The starting design is an antibody Fv that sits against a largely helical face of a ribonuclease PIN domain-containing protein from Methanosarcinales.

Target sequence: MKYYIADSAVFIMDGFKNINYSSFITVASVTEELKSDEAVMRYDIARENGIIVEVPEPDKRNSVIETARYTRDLNELSKADIDILAKALEYRDKENITLLTDDYAVQNVAELLKINIEPVAQKKIKDKLVWEKECIGCKKRFECGDTCPICGSKLKRKSKRKV

Starting design: VH: QVQLVQSGAEVKKPGASVKVSCKGSGYTSTSFDMHWVRQAPGQRLEWIGEIFSLLRATKYNQKFKGRVTLTVDISASTAYMELSSLRSEDTAVYYCARAVYDVDKKTETEIWGQGTLVTVSS VL: DVVMTQSPLSLPVTPGEPASISCRSSQSLVDSNGNTELNWYLQKPGQSPQLLIYGVSNRASGVPDRFSGSGSGTDFTLKISRVEAEDVGVYYCMQLTKKSSTFGQGTKVEIK

The predicted pose of the binder on its target:
């Protein structure tokens, strides 16, 4: 019923052990981001336990790329990030899906593409990450909103960490 | 293999409008960010604006405020630039351009249209 | 609006020798992410412009490695390590960091 689209953070973070991988979808390119033997082992275990591994459609990759160009986040996205977003876009209107990510550039693109997102670190009860908005046109910062009150351009998410 | 093909040259009188088309061929993608640039004879390149097809979001050079309108026909893979209230100094070659990104190599290139000469004379 | 100033405006060259073109902006081109969108173009006679360098220092696909870009803030440089005869034309810098993009005046490169 509900599927999760997973980036490499799911395999890097300890908080994702002992989950039902058959509800998860990832992309083949995520292996390029797995640097530790432990992360590779978690990926291999997930594969053996039913995680779905796919390759996105080229047209959906193009839509993600052009959206990230518009948000000025394209330089911040890895190949795996682009592929995860493209795969989420493929499923967006077909299934009840959620993209799991802590990467603000991925979140900015997902928001414009109307993809549901949840932070991976949301399972940590003390996470007090505060988001602010930045106008993609004039670069001014605001605490909330979707449209810049000064120049009318879109506002994008920009992290502002609290300690 | 991807090309941008622009409409043909136009001759206009001062005060008229012109609409230049830019059609993508060799692909059917519905998402593109199209830039428009012009070059008057012997002058530098000048940015006019851009349109992101998915959102129809536009940015304009303030020099052209109120005179330029960028639109898209997504089903035809075509972008349009309309310039109104033409003046003799609007005589230029008008270009469309878009970036193409290679995800695997993390490299970019650009595809430019062939240019459309617009001549404004009385 | 950001003014982009190129130097020199005319650059006669001898094939096989290096060449360097300067581009200066009236404002810092560093965005809130620390990135700079500064491109270099070559327009050969009778042709559309072609992208050489994007994002200050990244070579576009198919561009020979004799072309390189560098710089930060307000000062940027395009270098050609060994000029070839096909490198003649007008070179433009362009900033895309600000809301309204702008080009430099152009630098005409021609064989002595």
């Amino acid at each position: 019923m509900k599927y999760y689209i997973a980036d490499s953070a799911v395999f890097i973070m300890d908080g994702f052990k002992n989950i039902n991988y058959s509800s998860f979808i990832t992309v083949a390119s995520v292996t390029e981001e797995l640097k530790s033997d432990e992360a590779v082992m978690r990926y291999d275990i997930a594969r053996e336990n039913g995680i779905i591994v796919e390759v996105p459609e080229p047209d959906k990759r193009n839509s993600v790329i052009e959206t990230a160009r518009y948000t000025r986040d394209l330089n911040e996205l890895s190949k795996a990030d682009i592929d995860i977003l493209a795969k989420a876009l493929e499923y967006r209107d077909k299934e009840n899906i959620t993209l799991l990510t802590d990467d603000y550039a991925v979140q900015n693109v997902a928001e414009l593409l109307k993809i549901n997102i949840e932070p991976v670190a949301q399972k940590k009860i003390k996470d007090k990450l505060v988001w602010e908005k930045e106008c993609i046109g004039c670069k001014k910062r605001f605490e909330c909103g979707d449209t810049c009150p000064i120049c009318g351009s879109k506002l994008k998410r920009k992290s502002k960490r609290k300690v | 293999q991807v090309q941008l093909v622009q409409s043909g040259a136009e001759v206009k009188k001062p005060g008229a409008s012109v609409k230049v088309s830019c059609k993508g061929s060799g692909y059917t993608s519905t998402s593109f960010d199209m830039h428009w640039v012009r070059q008057a004879p012997g002058q530098r390149l000048e940015w006019i604006g851009e349109i992101f097809s998915l959102l129809r979001a536009t940015k304009y050079n303030q020099k052209f405020k109120g005179r330029v309108t960028l639109t898209v026909d997504i089903s035809a893979s075509t972008a349009y630039m309309e310039l109104s209230s033409l003046r003799s100094e609007d005589t230029a070659v008008y270009y469309c351009a878009r970036a193409v990104y290679d995800v695997d190599k993390k490299t970019e290139t650009e595809i430019w249209g062939q240019g459309t000469l617009v001549t404004v004379s009385s | 609006d950001v003014v982009m100033t190129q130097s020199p405006l005319s650059l006669p060259v001898t094939p096989g020798e290096p060449a360097s073109i300067s581009c200066r902006s009236s404002q810092s081109l560093v965005d809130s992410n620390g990135n700079t969108e500064l491109n270099w173009y070559l327009q050969k006679p009778g042709q559309s412009p072609q992208l050489l360098i994007y994002g200050v220092s990244n070579r576009a696909s198919g561009v020979p490695d004799r072309f390189s870009g560098s710089g930060s803030g307000t000062d940027f440089t395009l270098k050609i390590s060994r000029v070839e005869a096909e490198d003649v034309g007008v070179y433009y810098c362009m900033q895309l960091t600000k809301k309204s993009s702008t080009f430099g005046q152009g630098t005409k490169v021609e064989i002595k």

However believable they look, all structures and binding effects here are computed, not measured. H: and L: mark the antibody's heavy and light chains, target residues have no prefix, and numbering is sequential along each chain.

The heavy chain supplies most of the interface. H:F52, H:L55 and H:A57 gather around target Y70, while H:Y101 and H:V103 lie against I65. Salt bridges join H:R98 to E66, H:D104 to K79 and H:E108 to R69. The light chain adds hydrogen bonds, mostly from CDR-L1.

## H:A99P

What does a rigid proline do at H:A99 in CDR-H3?

Prediction: Binding is essentially unchanged, and the starting design remains the incumbent, the best so far. Proline rests against R69 as alanine does, and H:S29 gains packing against N62 without an evident benefit.

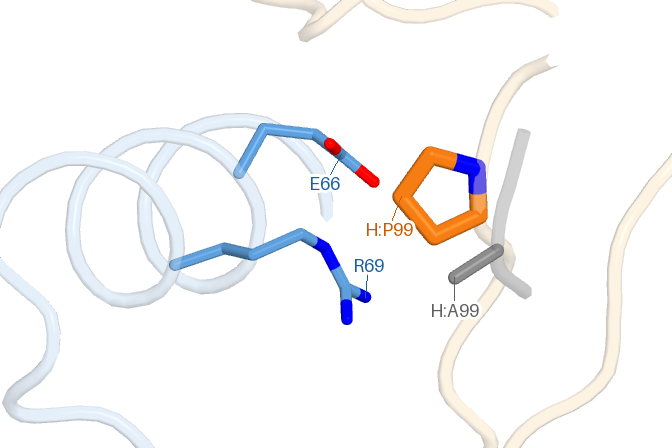
H:A99P beside target E66 and R69, with the old side chain gray, the new one orange and target residues blue. These views use one predicted model apiece and draw its polar contacts as dashes; only those that persist from model to model count as bonds in the text.

## H:A99 restored, L:N33W

How does tryptophan fare in place of L:N33 in CDR-L1?

Prediction: The mutant is expected to be a weaker binder and is set aside. Asparagine hydrogen-bonds to K158, whereas tryptophan cannot be placed reliably. Its large ring may suit these polar surroundings poorly.

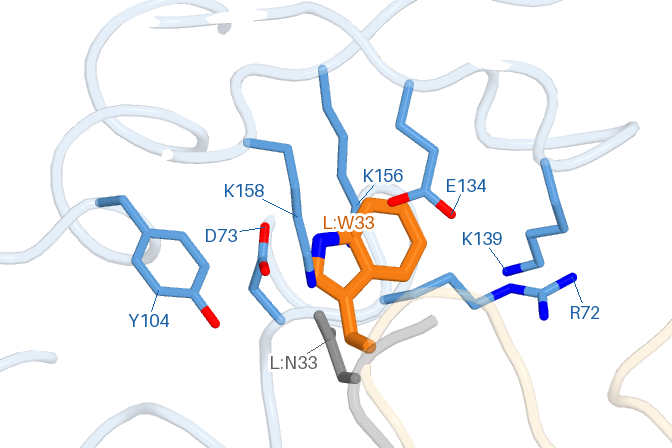
L:N33W laid onto the incumbent's pose, near target D73, E134 and K158.

## L:N35R

What if L:N35, in the same loop, becomes arginine?

Prediction: Computed affinity stays about level, so asparagine remains. Arginine turns a hydrogen bond with E76 into a salt bridge and also bonds to the backbone of R72. The cost of desolvating and ordering a long, charged side chain may cancel those gains.

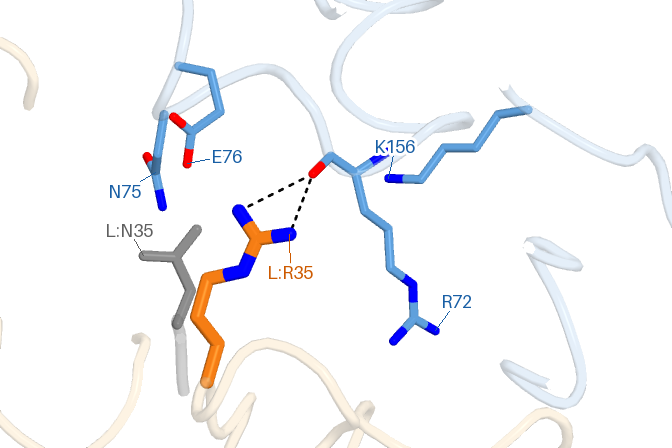
L:N35R with target R72, N75, E76 and K156.

## H:K106A

Does trimming H:K106 in CDR-H3 to alanine matter?

Prediction: This mutant is predicted to bind more tightly and becomes the incumbent. Neither residue holds a lasting contact with the target, so contacts do not explain the gain. Shedding a positive charge may help on a face rich in arginine and lysine.

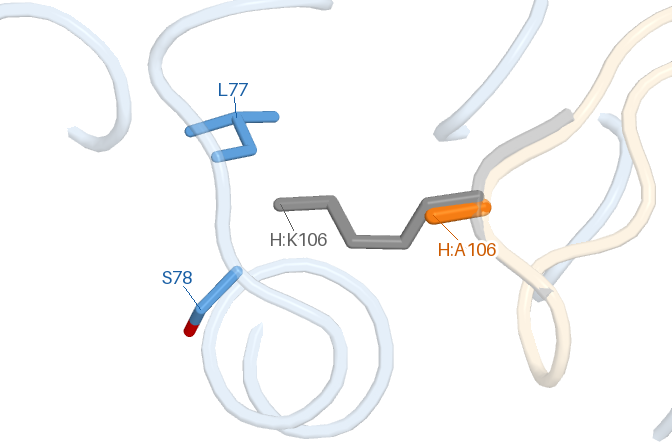
H:K106A with target L77 and S78.

## L:N33Q

How does glutamine, one carbon longer than asparagine, do at L:N33?

Prediction: Expected binding hardly moves, and the mutation is not kept. In the current incumbent, asparagine only grazes D73, while glutamine reaches it with a hydrogen bond. That bond may be worth little more than the one to water it replaces.

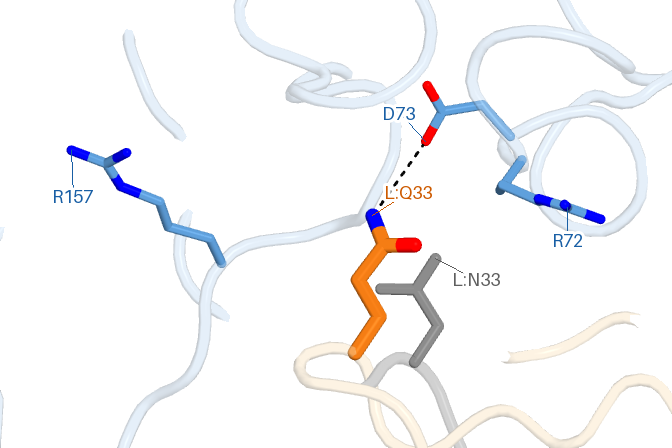
L:N33Q with target R72, D73 and R157.

## H:E108W

What happens when acidic H:E108 in CDR-H3 becomes tryptophan?

Prediction: Modelled affinity is far lower, so glutamate stays. The salt bridge to R69 disappears, and tryptophan finds no well-defined position. A bulky neutral ring apparently cannot stand in for the charge that pairs with this arginine.

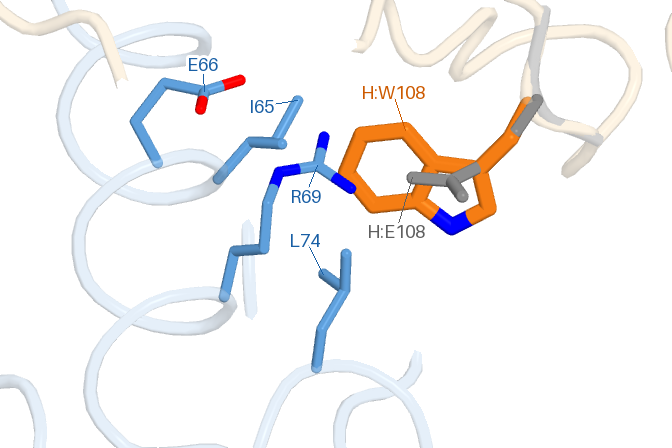
H:E108W laid onto the incumbent's pose, with target I65, E66, R69 and L74.

## H:S31T

What does threonine's extra methyl group do at H:S31 in CDR-H1?

Prediction: Computed binding is improved, and H:S31T joins H:K106A in the incumbent. Both serine and threonine make a backbone hydrogen bond to N62, hydrogen-bond to S63, and nestle against S63 and E66. These matching contacts leave the gain unexplained, though threonine's branch may steady the loop or fit more snugly.

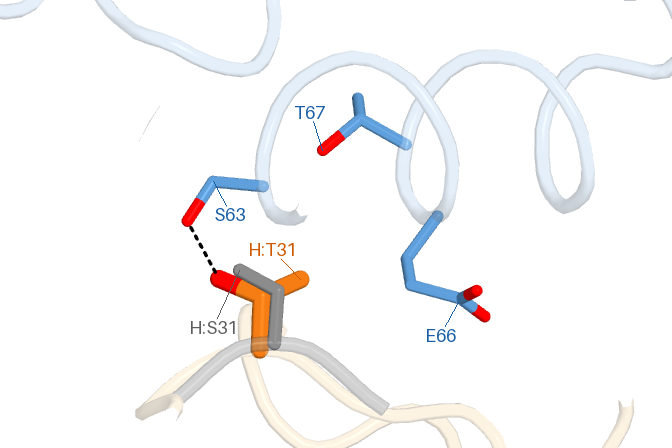
H:S31T with target S63, E66 and T67, the old binder laid onto the new pose.

## H:A99Y

How does a tyrosine ring compare with the methyl group of H:A99?

Prediction: The mutant is predicted to bind much more weakly, and alanine is retained. Tyrosine still lies against R69, so no lost contact accounts for the drop. Since compact proline is tolerated here, size is a likely problem.

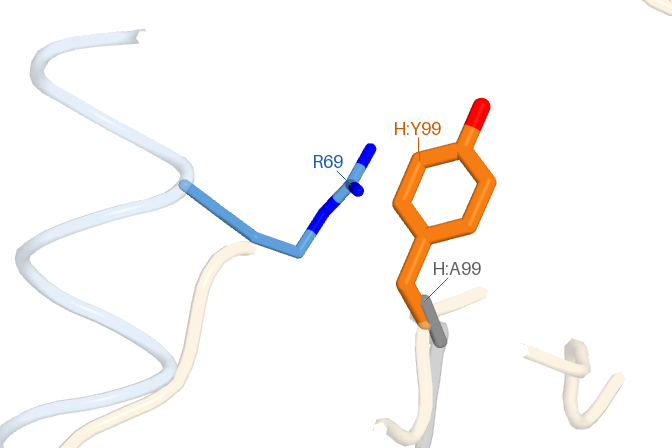
H:A99Y beside target R69.

## H:T31K

What if the newly installed H:T31 becomes lysine?

Prediction: A much weaker binder is expected, so threonine keeps its place. Its close contacts with N62, S63 and E66 give way to a lysine of uncertain position. Together with serine, this suggests a site suited to short side chains bearing a hydroxyl.

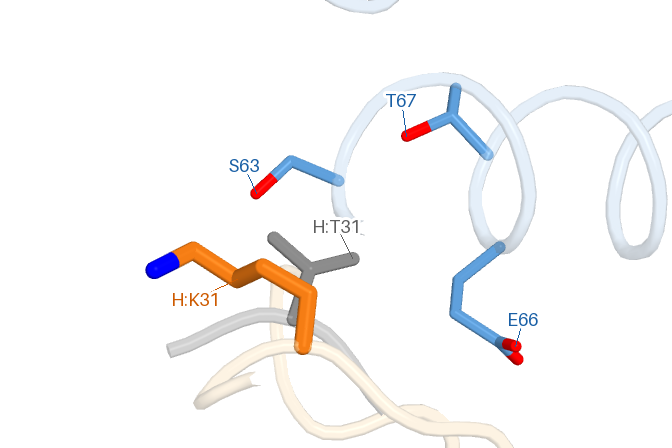
H:T31K with target S63, E66 and T67.

## H:D104R

What follows from reversing the charge at H:D104 in CDR-H3?

Prediction: Modelled binding is sharply reduced, and the incumbent stands. Aspartate forms salt bridges with R61 and K79 in the incumbent, but arginine has no stable partner. H:Y101 also loses L74, and H:V103 loses K79 and I82, although L:N35 picks up N75. Repulsion between like charges probably displaces the loop.

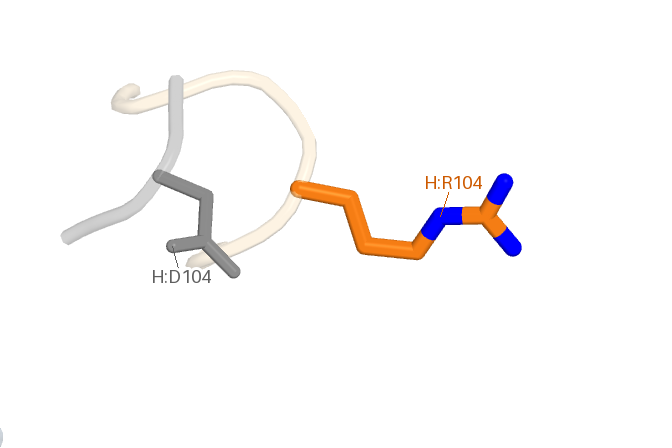
H:D104R, the old binder laid onto the new pose, with no target residue near enough to draw.

## H:Y101W

Does it matter whether the aromatic at H:Y101 in CDR-H3 is tyrosine or tryptophan?

Prediction: With tryptophan, expected affinity is much lower, so tyrosine stays. Tyrosine spans I65 and L74, whereas tryptophan keeps only I65, and new packing of H:S29 against N62 does not compensate. This hydrophobic patch seems sensitive to ring shape.

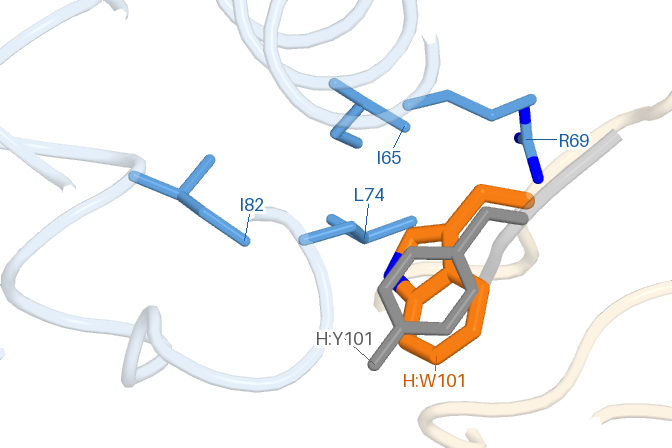
H:Y101W with target I65, R69, L74 and I82.

## H:F52P

What is the effect of proline at H:F52 in CDR-H2?

Prediction: The mutant is expected to bind far more weakly and is dropped. Phenylalanine lies across E66, T67 and Y70, while proline's placement is unclear. Losing the ring probably uncovers that surface, and proline may also distort the backbone.

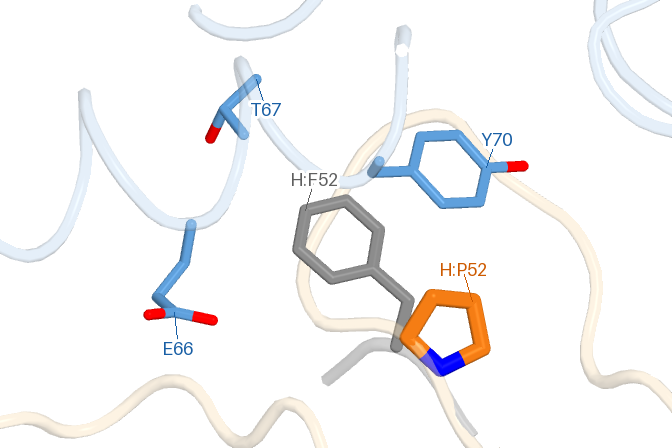
H:F52P laid onto the incumbent's pose, with target E66, T67 and Y70.

## H:V100W

What comes of enlarging H:V100 in CDR-H3 to tryptophan?

Prediction: There is little change in computed affinity, and valine remains. Valine merely brushes R69, and tryptophan only skims N62 and R69, while H:S29 again gains packing against N62. This position seems to have room for bulk but little use for it.

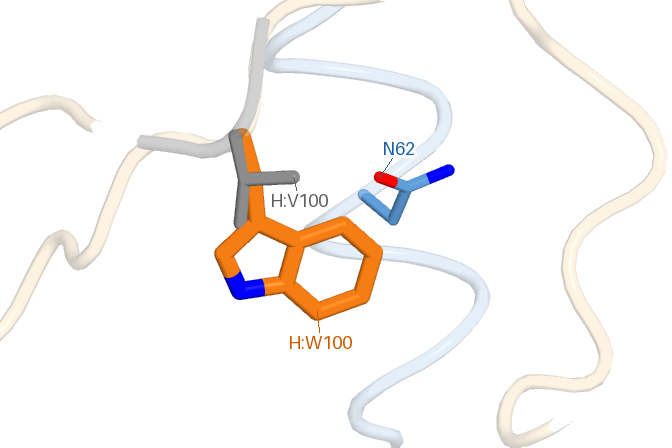
H:V100W near target N62.

## H:D33I

How does hydrophobic isoleucine fare in place of acidic H:D33 in CDR-H1?

Prediction: The mutant is expected to be a stronger binder and takes over as incumbent. Aspartate makes only glancing contact with E66, another acid, whereas isoleucine settles against R69 and Y70. The gain plausibly combines new packing with relief from charge repulsion.

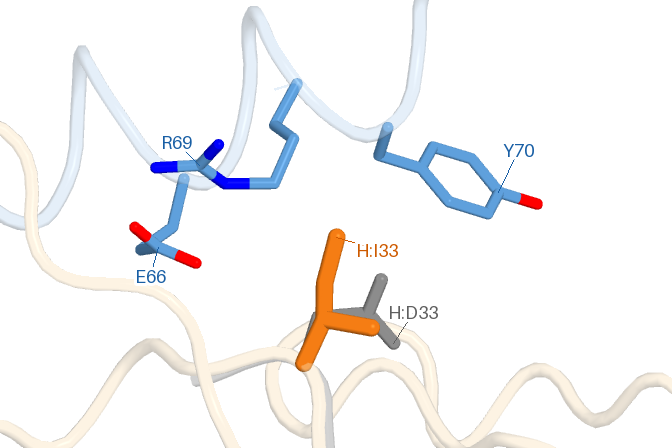
H:D33I with target E66, R69 and Y70.

## What this target wants

The best design overall carries H:S31T, H:D33I and H:K106A. It is predicted to bind far more tightly than the start, and its interface is modelled with confidence.

Final design: VH: QVQLVQSGAEVKKPGASVKVSCKGSGYTSTTFIMHWVRQAPGQRLEWIGEIFSLLRATKYNQKFKGRVTLTVDISASTAYMELSSLRSEDTAVYYCARAVYDVDKATETEIWGQGTLVTVSS VL: DVVMTQSPLSLPVTPGEPASISCRSSQSLVDSNGNTELNWYLQKPGQSPQLLIYGVSNRASGVPDRFSGSGSGTDFTLKISRVEAEDVGVYYCMQLTKKSSTFGQGTKVEIK

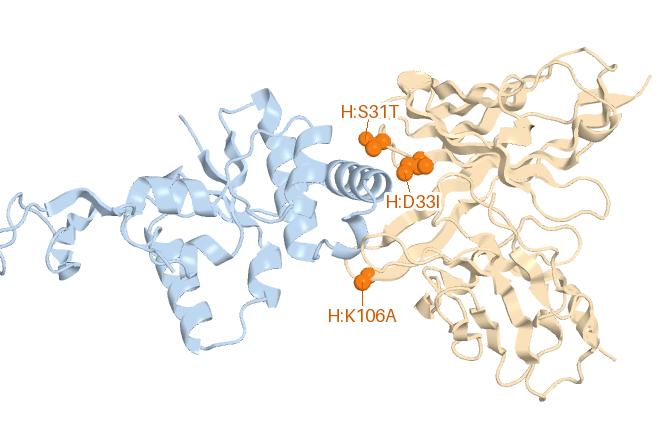
The whole final complex, with the target pale blue, the binder pale orange and the side chains that differ from the start as orange spheres.

The predictions favor close packing along the target's helical face. That means a short hydroxyl-bearing residue beside S63, with H:T31 preferred to serine, and hydrophobic H:I33 and aromatic H:F52 against Y70. A compact residue such as H:A99 suits the spot by R69, and the ring of H:Y101 suits the span from I65 to L74.

They also favor acids facing the target's basic residues: H:D104 for R61 and K79, and H:E108 for R69. Neutral H:A106 is preferred to lysine. H:R98 pairs with E66, and H:L55 and H:V103 add packing, though no mutant tests these positions.

The changes to avoid, by these predictions, are removing those acids, putting lysine at H:31 or proline at H:52, and placing larger rings at H:99, H:101 or L:33. Extra polar contacts from CDR-L1 and extra bulk at H:100 are tolerated but bring no predicted gain.